The target is a serine/threonine protein kinase from Archangiaceae.

Target sequence: MAIETESGVTLPFERFWDWILDHTNCLLSVGTEESWLYDAEALHWVLFSEDNGTPVVQLIMGKRLVGEMVLDTTDLMHVQVLADPENVDRGYFLFKVLGGTKSAPRVRYTFQLTHGLENMPTQHVAGLKH

Starting minibinder sequence: NVDPYGNYPGVRFREGVPVEEIRREDSFVVIRFPHSRALFAFDLAGNVTINIVSTEAMLEDRIRRHRERRRREAAQ

Backbone model:
């Protein structure tokens, strides 16, 4: 159960991963501190889990693989969901995948989407109305 | 035509980050960044980019899969 706050909704990584597999059309970008995959004209996302459970994010142009990110899930804890403060007028959301330890948490990946979870508060109203 | 410090179609790097290592792996150029645990690799022919994996073993597996795919396509 996610705890509802203005920007403090959290959920387990596995729940997030299952959810995003059905919402790839809403994905704008995903990245780490140093590099990002981002949506662009003629590209589309393919997200899947390999047989060993490893999450994979791919960008495809037609049938050609343009780029991919293979997620390391060994130290992941949970996902924080918040309205994207740098895109207030667009209604975008950030899904920050946290790893590390409880005493030293770190954002491992950030997913940017055009909307949040279905039960999210309407704190992103300014971006969504347009 | 690929610039390891620049943007690729669908791929972007943060500017100004120093590179810890650059090396050759088969047809790929591999870059290690100092702050993330990520490895980035791109094919010298510019056909595919493997931009974020976390370990050397994951990188080798992804490169092998792409090489095998290339062989199957060329045989057709």
């Amino acid at each position: 159960m996610a705890i509802e706050t203005e920007s403090g909704v959290t959920l387990p990584f596995e729940r997030f991963w299952d959810w995003i597999l059905d919402h790839t059309n809403c994905l704008l970008s995903v990245g780490t501190e140093e590099s990002w995959l981002y949506d662009a004209e003629a590209l589309h996302w393919v997200l899947f889990s390999e047989d060993n459970g490893t999450p994979v994010v791919q960008l495809i142009m037609g049938k050609r693989l343009v780029g991919e990110m293979v997620l390391d899930t060994t130290d992941l804890m949970h996902v924080q969901v918040l309205a994207d403060p740098e895109n207030v007028d667009r209604g975008y959301f950030l899904f920050k995948v946290l790893g590390g330890t409880k005493s030293a948490p770190r954002v491992r990946y950030t997913f940017q989407l055009t909307h949040g979870l279905e039960n999210m508060p309407t704190q992103h109203v300014a971006g969504l109305k347009h | 035509n690929v610039d390891p410090y620049g943007n690729y179609p669908g791929v972007r790097f943060r500017e100004g980050v120093p590179v810890e290592e650059i090396r050759r792996e088969d047809s790929f150029v591999v870059i290690r960044f100092p702050h993330s645990r990520a490895l980035f690799a791109f094919d010298l022919a510019g056909n595919v980019t493997i931009n974020i994996v976390s370990t050397e073993a994951m990188l080798e597996d992804r490169i092998r899969r792409h090489r095998e795919r290339r062989r199957r396509e060329a045989a057709q």

All structures and all effects of sequence changes described here are computed predictions, not measurements.

## Trial 1: Pro34Ile and Thr49Val

A loop substitution, Pro34Ile, and a strand substitution, Thr49Val, together leave predicted binding about as it is. Binder Pro34 only grazes target Glu34, and isoleucine finds no lasting partner. Position 49 hydrogen-bonds to target Val66 and Glu68 through its backbone, which valine can do as well as threonine. The starting design remains the running best.

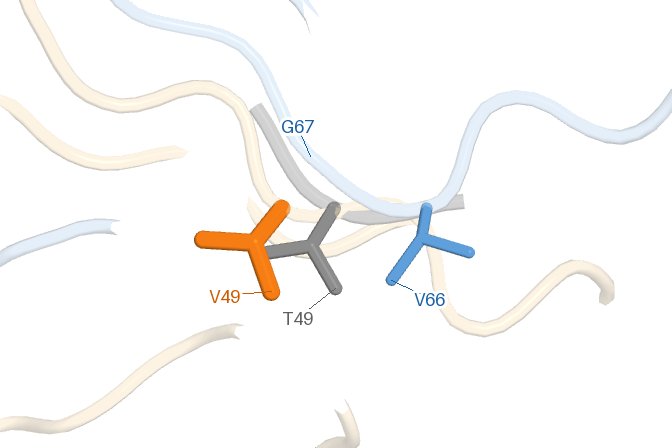
Thr49Val beside target Val66 and Gly67, with the old side chain gray, the new one orange and target residues blue. Here and below, any dashes link polar atoms that lie close in one sampled model; the text goes by what most predictions agree on, which may be fewer bonds.

## Trial 2: Gly10Val and Phe33His

The Gly10Val and Phe33His changes hurt predicted binding and are dropped. Binder Val10 keeps the backbone bond to target Tyr38 and adds nonpolar contact with target Leu43, Leu59 and Val66. Binder His33 lies against target Glu34 as phenylalanine did, but Glu34 loses its contact with binder Val17 and its bonds to the backbone of binder His35 and Ser36. These losses may outweigh the new packing.

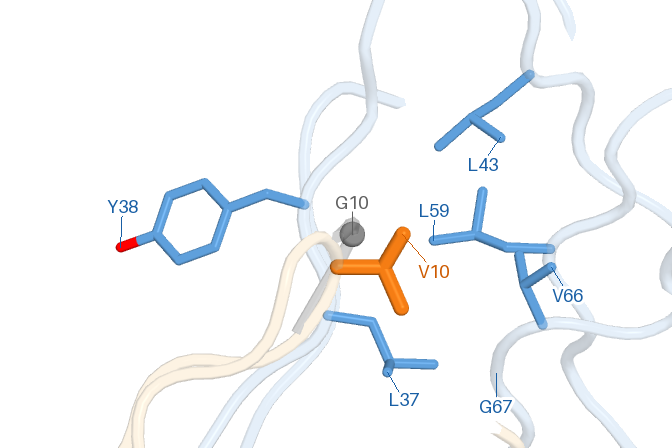
Gly10Val among target Leu37, Tyr38, Leu43, Leu59, Val66 and Gly67.

## Trial 3: His35Arg and Phe42Ile

The binder bearing His35Arg and Phe42Ile far outperforms the running best in the prediction, and both substitutions are carried forward. Binder Arg35 keeps the backbone bond to target Glu34, rests against that residue and takes over a salt bridge to target Glu33 from binder Arg14. A long, positive side chain plausibly suits this acidic loop, despite target Arg106 nearby. Position 42 has no stable target contact before or after, but could contribute through the binder's fold.

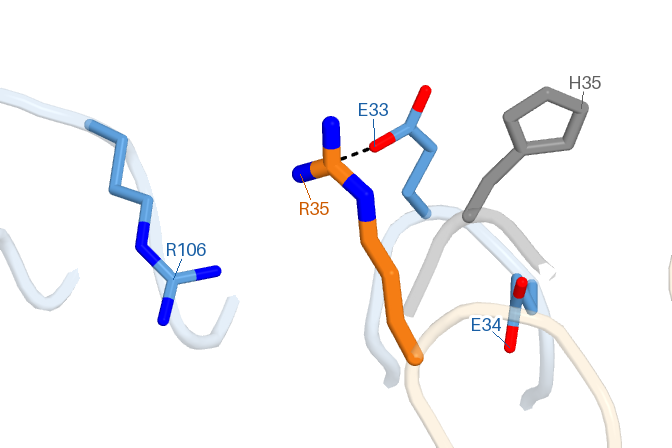
His35Arg near target Glu33, Glu34 and Arg106, with the old binder overlaid on the new pose.

## Trial 4: Phe13Leu and Arg65Glu

Once Phe13Leu and Arg65Glu are made, the binder is expected to grip far more loosely than the running best does. Binder Leu13 still meets target Ser35, as phenylalanine did. In the helix, however, Arg65Glu turns a salt bridge with target Glu50 into a meeting of negative charges. That repulsion is the likelier cause, and the pair is discarded.

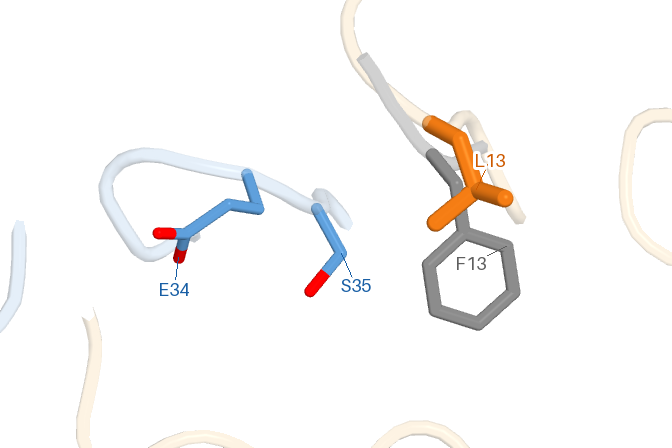
Phe13Leu beside target Glu34 and Ser35.

## Trial 5: Val11Met and Arg69Val

Val11Met in the first strand and Arg69Val in the helix greatly weaken predicted binding and are not kept. Methionine touches target Leu37 just as valine did, while position 69 gives up only a glancing contact with target Leu65. Elsewhere, binder Arg35 loses its backbone bond to target Glu34, but the contacts do not clearly explain so large a drop.

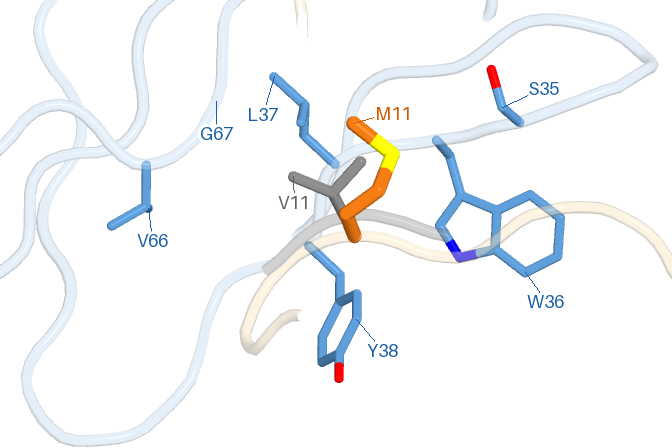
Val11Met among target Ser35, Trp36, Leu37, Tyr38, Val66 and Gly67.

## Trial 6: Arg35Asp and Asp61Ser

The Arg35Asp and Asp61Ser changes badly hurt modelled binding, so the running best stands. Binder Asp35 retains none of arginine's hold on target Glu33 and Glu34, as might be expected of a short acid facing other acids. Asp61Ser removes a negative charge near target Glu50, but any relief appears too small to compensate.

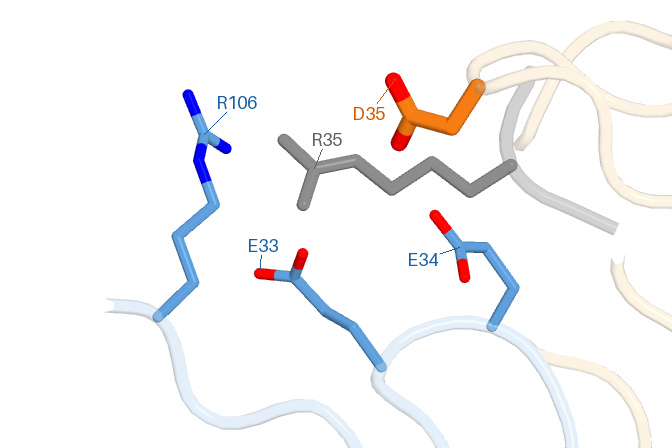
Arg35Asp near target Glu33, Glu34 and Arg106.

## Trial 7: Arg12Pro and Val48Ala

The binder bearing Arg12Pro and Val48Ala is predicted to fall far short of the running best and is set aside. Proline has no amide hydrogen to donate, which probably explains the lost backbone pairing with target Trp36. The neighbouring pairing of binder Arg14 with target Glu34 also goes. On another strand, Val48Ala trades a backbone bond to target Arg64 for faint contact with target Leu65 and Val66.

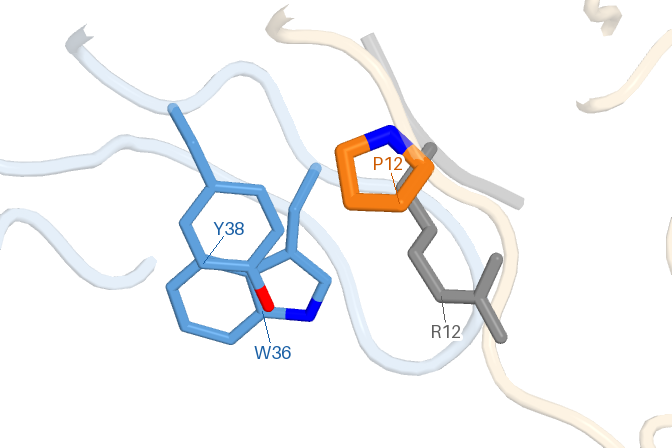
Arg12Pro beside target Trp36 and Tyr38.

## Trial 8: Arg12Val and Ile52Tyr

With Arg12Val and Ile52Tyr, the computed grip is far looser than that of the running best, and neither is kept. Both strand positions retain their backbone bonds, and binder Val12 lies against target Trp36 and Tyr38. Binder Tyr52 stays on target Met69 but exchanges target Ser35 for Thr32 and Tyr109. Its bulky ring may strain the strand, since binder Ile50 loses its pairing with target Val66.

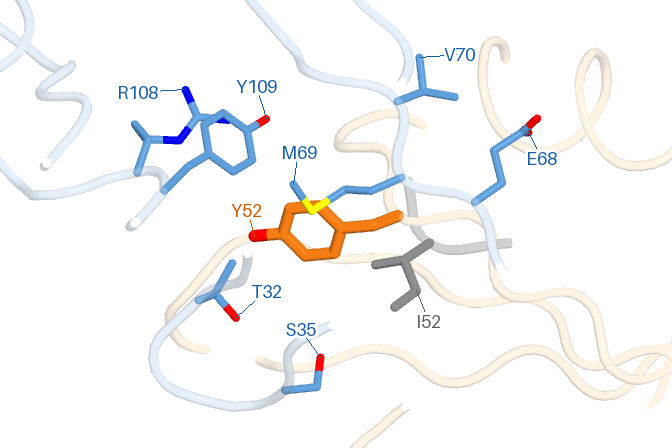
Ile52Tyr among target Thr32, Ser35, Glu68, Met69, Val70, Arg108 and Tyr109.

## Trial 9: Thr49Phe and Arg62Asn

Thr49Phe in a strand and Arg62Asn in the helix sharply weaken predicted binding and are rejected. In the running best, binder Thr49 hydrogen-bonds to the backbone of target Leu65, whereas phenylalanine leans on target Glu68. Binder Asn62 still touches target Val70 but, being neutral, cannot keep the salt bridges to target Glu50 and Glu68. The pose shifts, and either loss could be responsible.

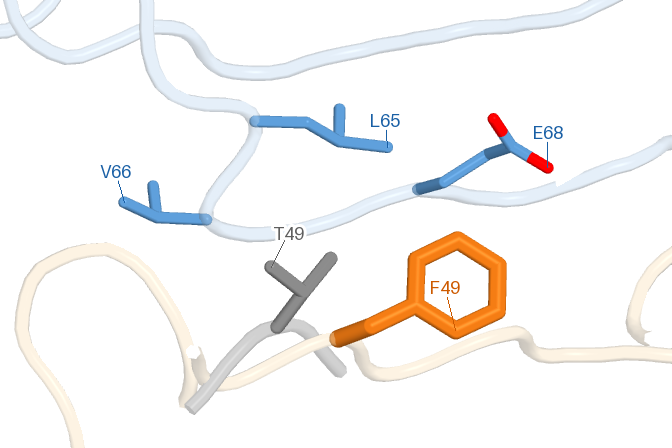
Thr49Phe beside target Leu65, Val66 and Glu68.

## Trial 10: Arg62Ile and Arg65Thr

The Arg62Ile and Arg65Thr changes severely hurt predicted binding and are dropped. The binder cannot be placed reliably, so its new contacts are unknown. Previously, binder Arg62 paired with target Glu50 and Glu68, and binder Arg65 with Glu50. Removing both charges probably deprives the helix of its anchor.

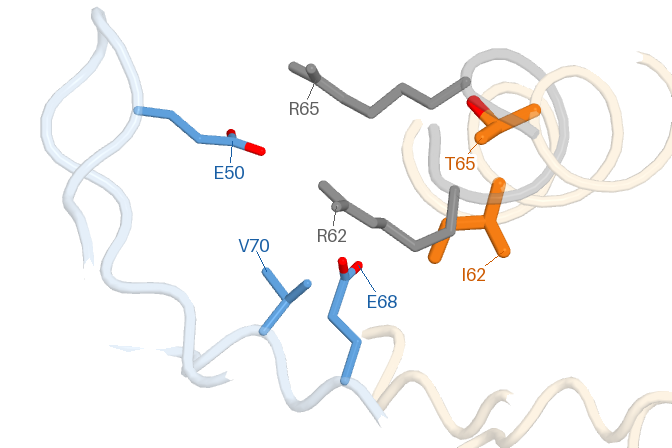
Arg62Ile and Arg65Thr with target Glu50, Glu68 and Val70.

## Trial 11: Arg35Lys and Met58Phe

The binder bearing Arg35Lys and Met58Phe greatly underperforms the running best in the prediction and does not replace it. Lysine preserves the salt bridge to target Glu33 and the backbone bond to target Glu34. In the helix, flexible binder Met58 had settled against target Val70, Leu71 and Asp72, while the rigid ring finds no steady contact. That loss seems the likelier cause, though lysine is not tested alone.

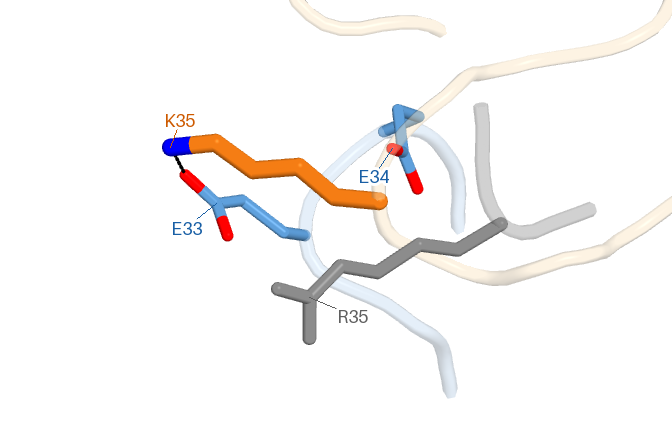
Arg35Lys near target Glu33 and Glu34, with the old binder overlaid on the new pose.

## Trial 12: Gly10Phe and Arg65His

Once Gly10Phe and Arg65His are made, the binder is expected to grip more tightly, and it becomes the running best. Binder Phe10 keeps the backbone bond to target Tyr38 and covers target Leu43, Leu59, Val66 and Gly67, which glycine has no side chain to reach. Binder His65 gives up the salt bridge to target Glu50, so burial of this nonpolar patch probably more than pays for that loss.

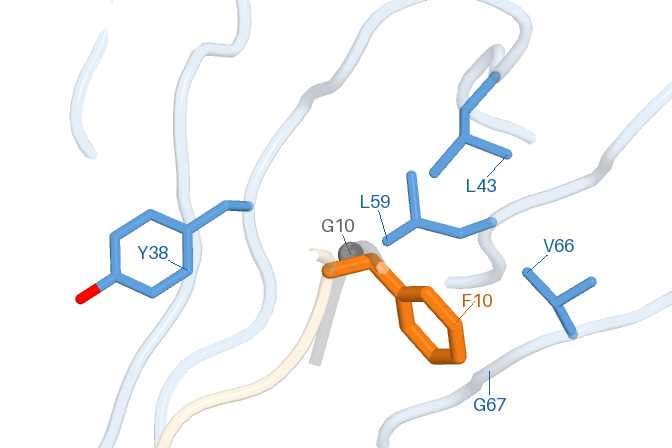
Gly10Phe among target Tyr38, Leu43, Leu59, Val66 and Gly67.

## Trial 13: Phe10Gly and Ala74Leu

The loop reversion Phe10Gly and the helix substitution Ala74Leu greatly weaken modelled binding, and neither is kept. Glycine still bonds to target Tyr38, but the nonpolar patch is vacated and the binder shifts. Position 74 has no lasting target contact in either form, which supports the inference that the ring at position 10 matters.

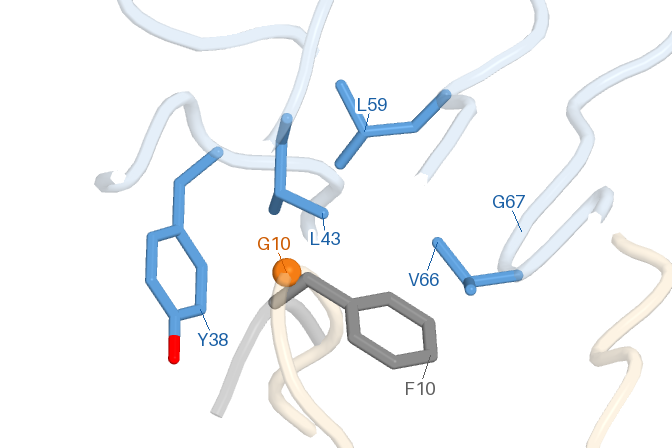
Phe10Gly among target Tyr38, Leu43, Leu59, Val66 and Gly67.

## Trial 14: Ser27Asp and His65Arg

The Ser27Asp and His65Arg changes help predicted binding, and both enter the running best. Binder Arg65 regains the salt bridge to target Glu50 that histidine lacked, now with binder Phe10 also in place. This is the simplest explanation, although loop position 27, which engages the target neither before nor after, could act indirectly.

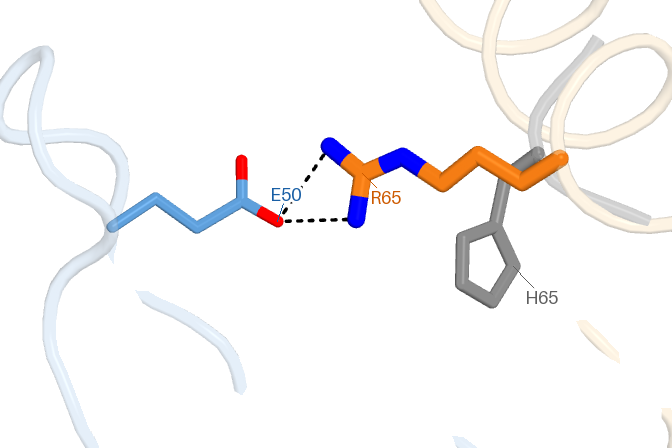
His65Arg beside target Glu50.

## Trial 15: Arg12Lys and Asn47Tyr

The binder bearing Arg12Lys and Asn47Tyr is predicted to perform like the running best, which stays unchanged. Lysine reproduces arginine's backbone pairing with target Trp36 and its contact with target Tyr38. Binder Tyr47 rests on target Arg64 as asparagine did, so its extra bulk appears to add little.

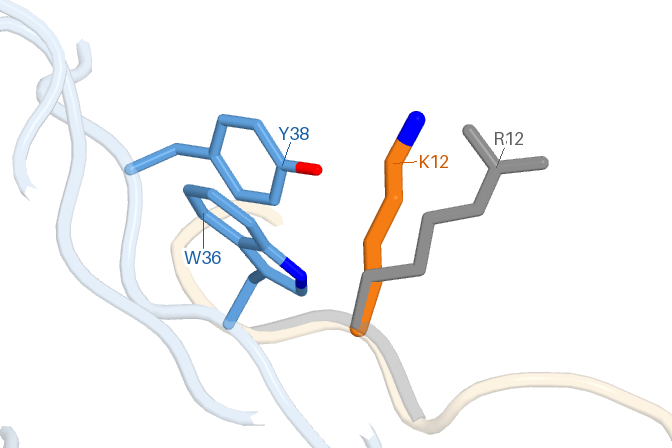
Arg12Lys beside target Trp36 and Tyr38.

## Trial 16: Arg35Gln and Arg65Lys

With Arg35Gln and Arg65Lys, the binder is expected to grip about as tightly as the running best, which is retained. Binder Lys65 maintains the salt bridge to target Glu50. Binder Gln35 replaces the salt bridge to target Glu33 with a hydrogen bond, keeps hold of target Glu34 and puts no positive charge beside target Arg106. Reach and hydrogen bonding may therefore matter more at position 35 than a positive charge.

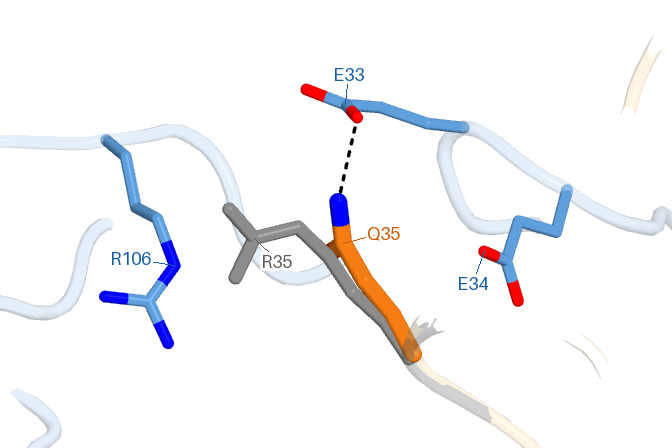
Arg35Gln near target Glu33, Glu34 and Arg106.

## What the predictions favor

The overall best design comes from trial 14. It differs from the start by Gly10Phe, Ser27Asp, His35Arg and Phe42Ile, and is predicted to bind far better, with a confidently modelled interface.

Final sequence: NVDPYGNYPFVRFREGVPVEEIRREDDFVVIRFPRSRALFAIDLAGNVTINIVSTEAMLEDRIRRHRERRRREAAQ

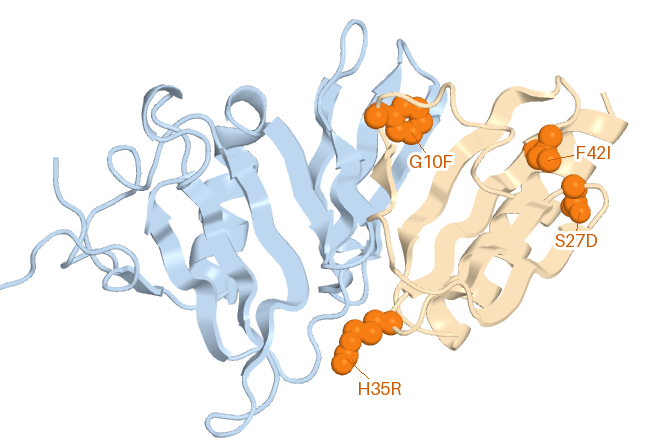
The final complex, with the target pale blue, the binder pale orange and side chains that differ from the start as orange spheres.

The predictions favor a binder that pairs its backbone with two stretches of the target. Binder positions 10, 12 and 14 meet target Tyr38, Trp36 and Glu34, while binder positions 50 and 52 meet target Val66, Glu68 and Val70.

Side-chain preferences are inferences, because the substitutions come in pairs. Binder position 10 favors phenylalanine over the patch of target Leu43, Leu59 and Val66, and position 35 favors a long hydrogen-bond donor, arginine or glutamine, at target Glu33 and Glu34. The helix does best with Arg62 and arginine or lysine at 65 facing the acidic surface of target Glu50 and Glu68. Binder Thr49, Ile52 and Met58 are worth preserving, while lysine at 12 and tyrosine at 47 appear tolerated.

The predictions argue against glycine at binder position 10, proline at 12, acids at 35 or 65, aromatic rings at 49, 52 or 58, and removing the positive charge at 62.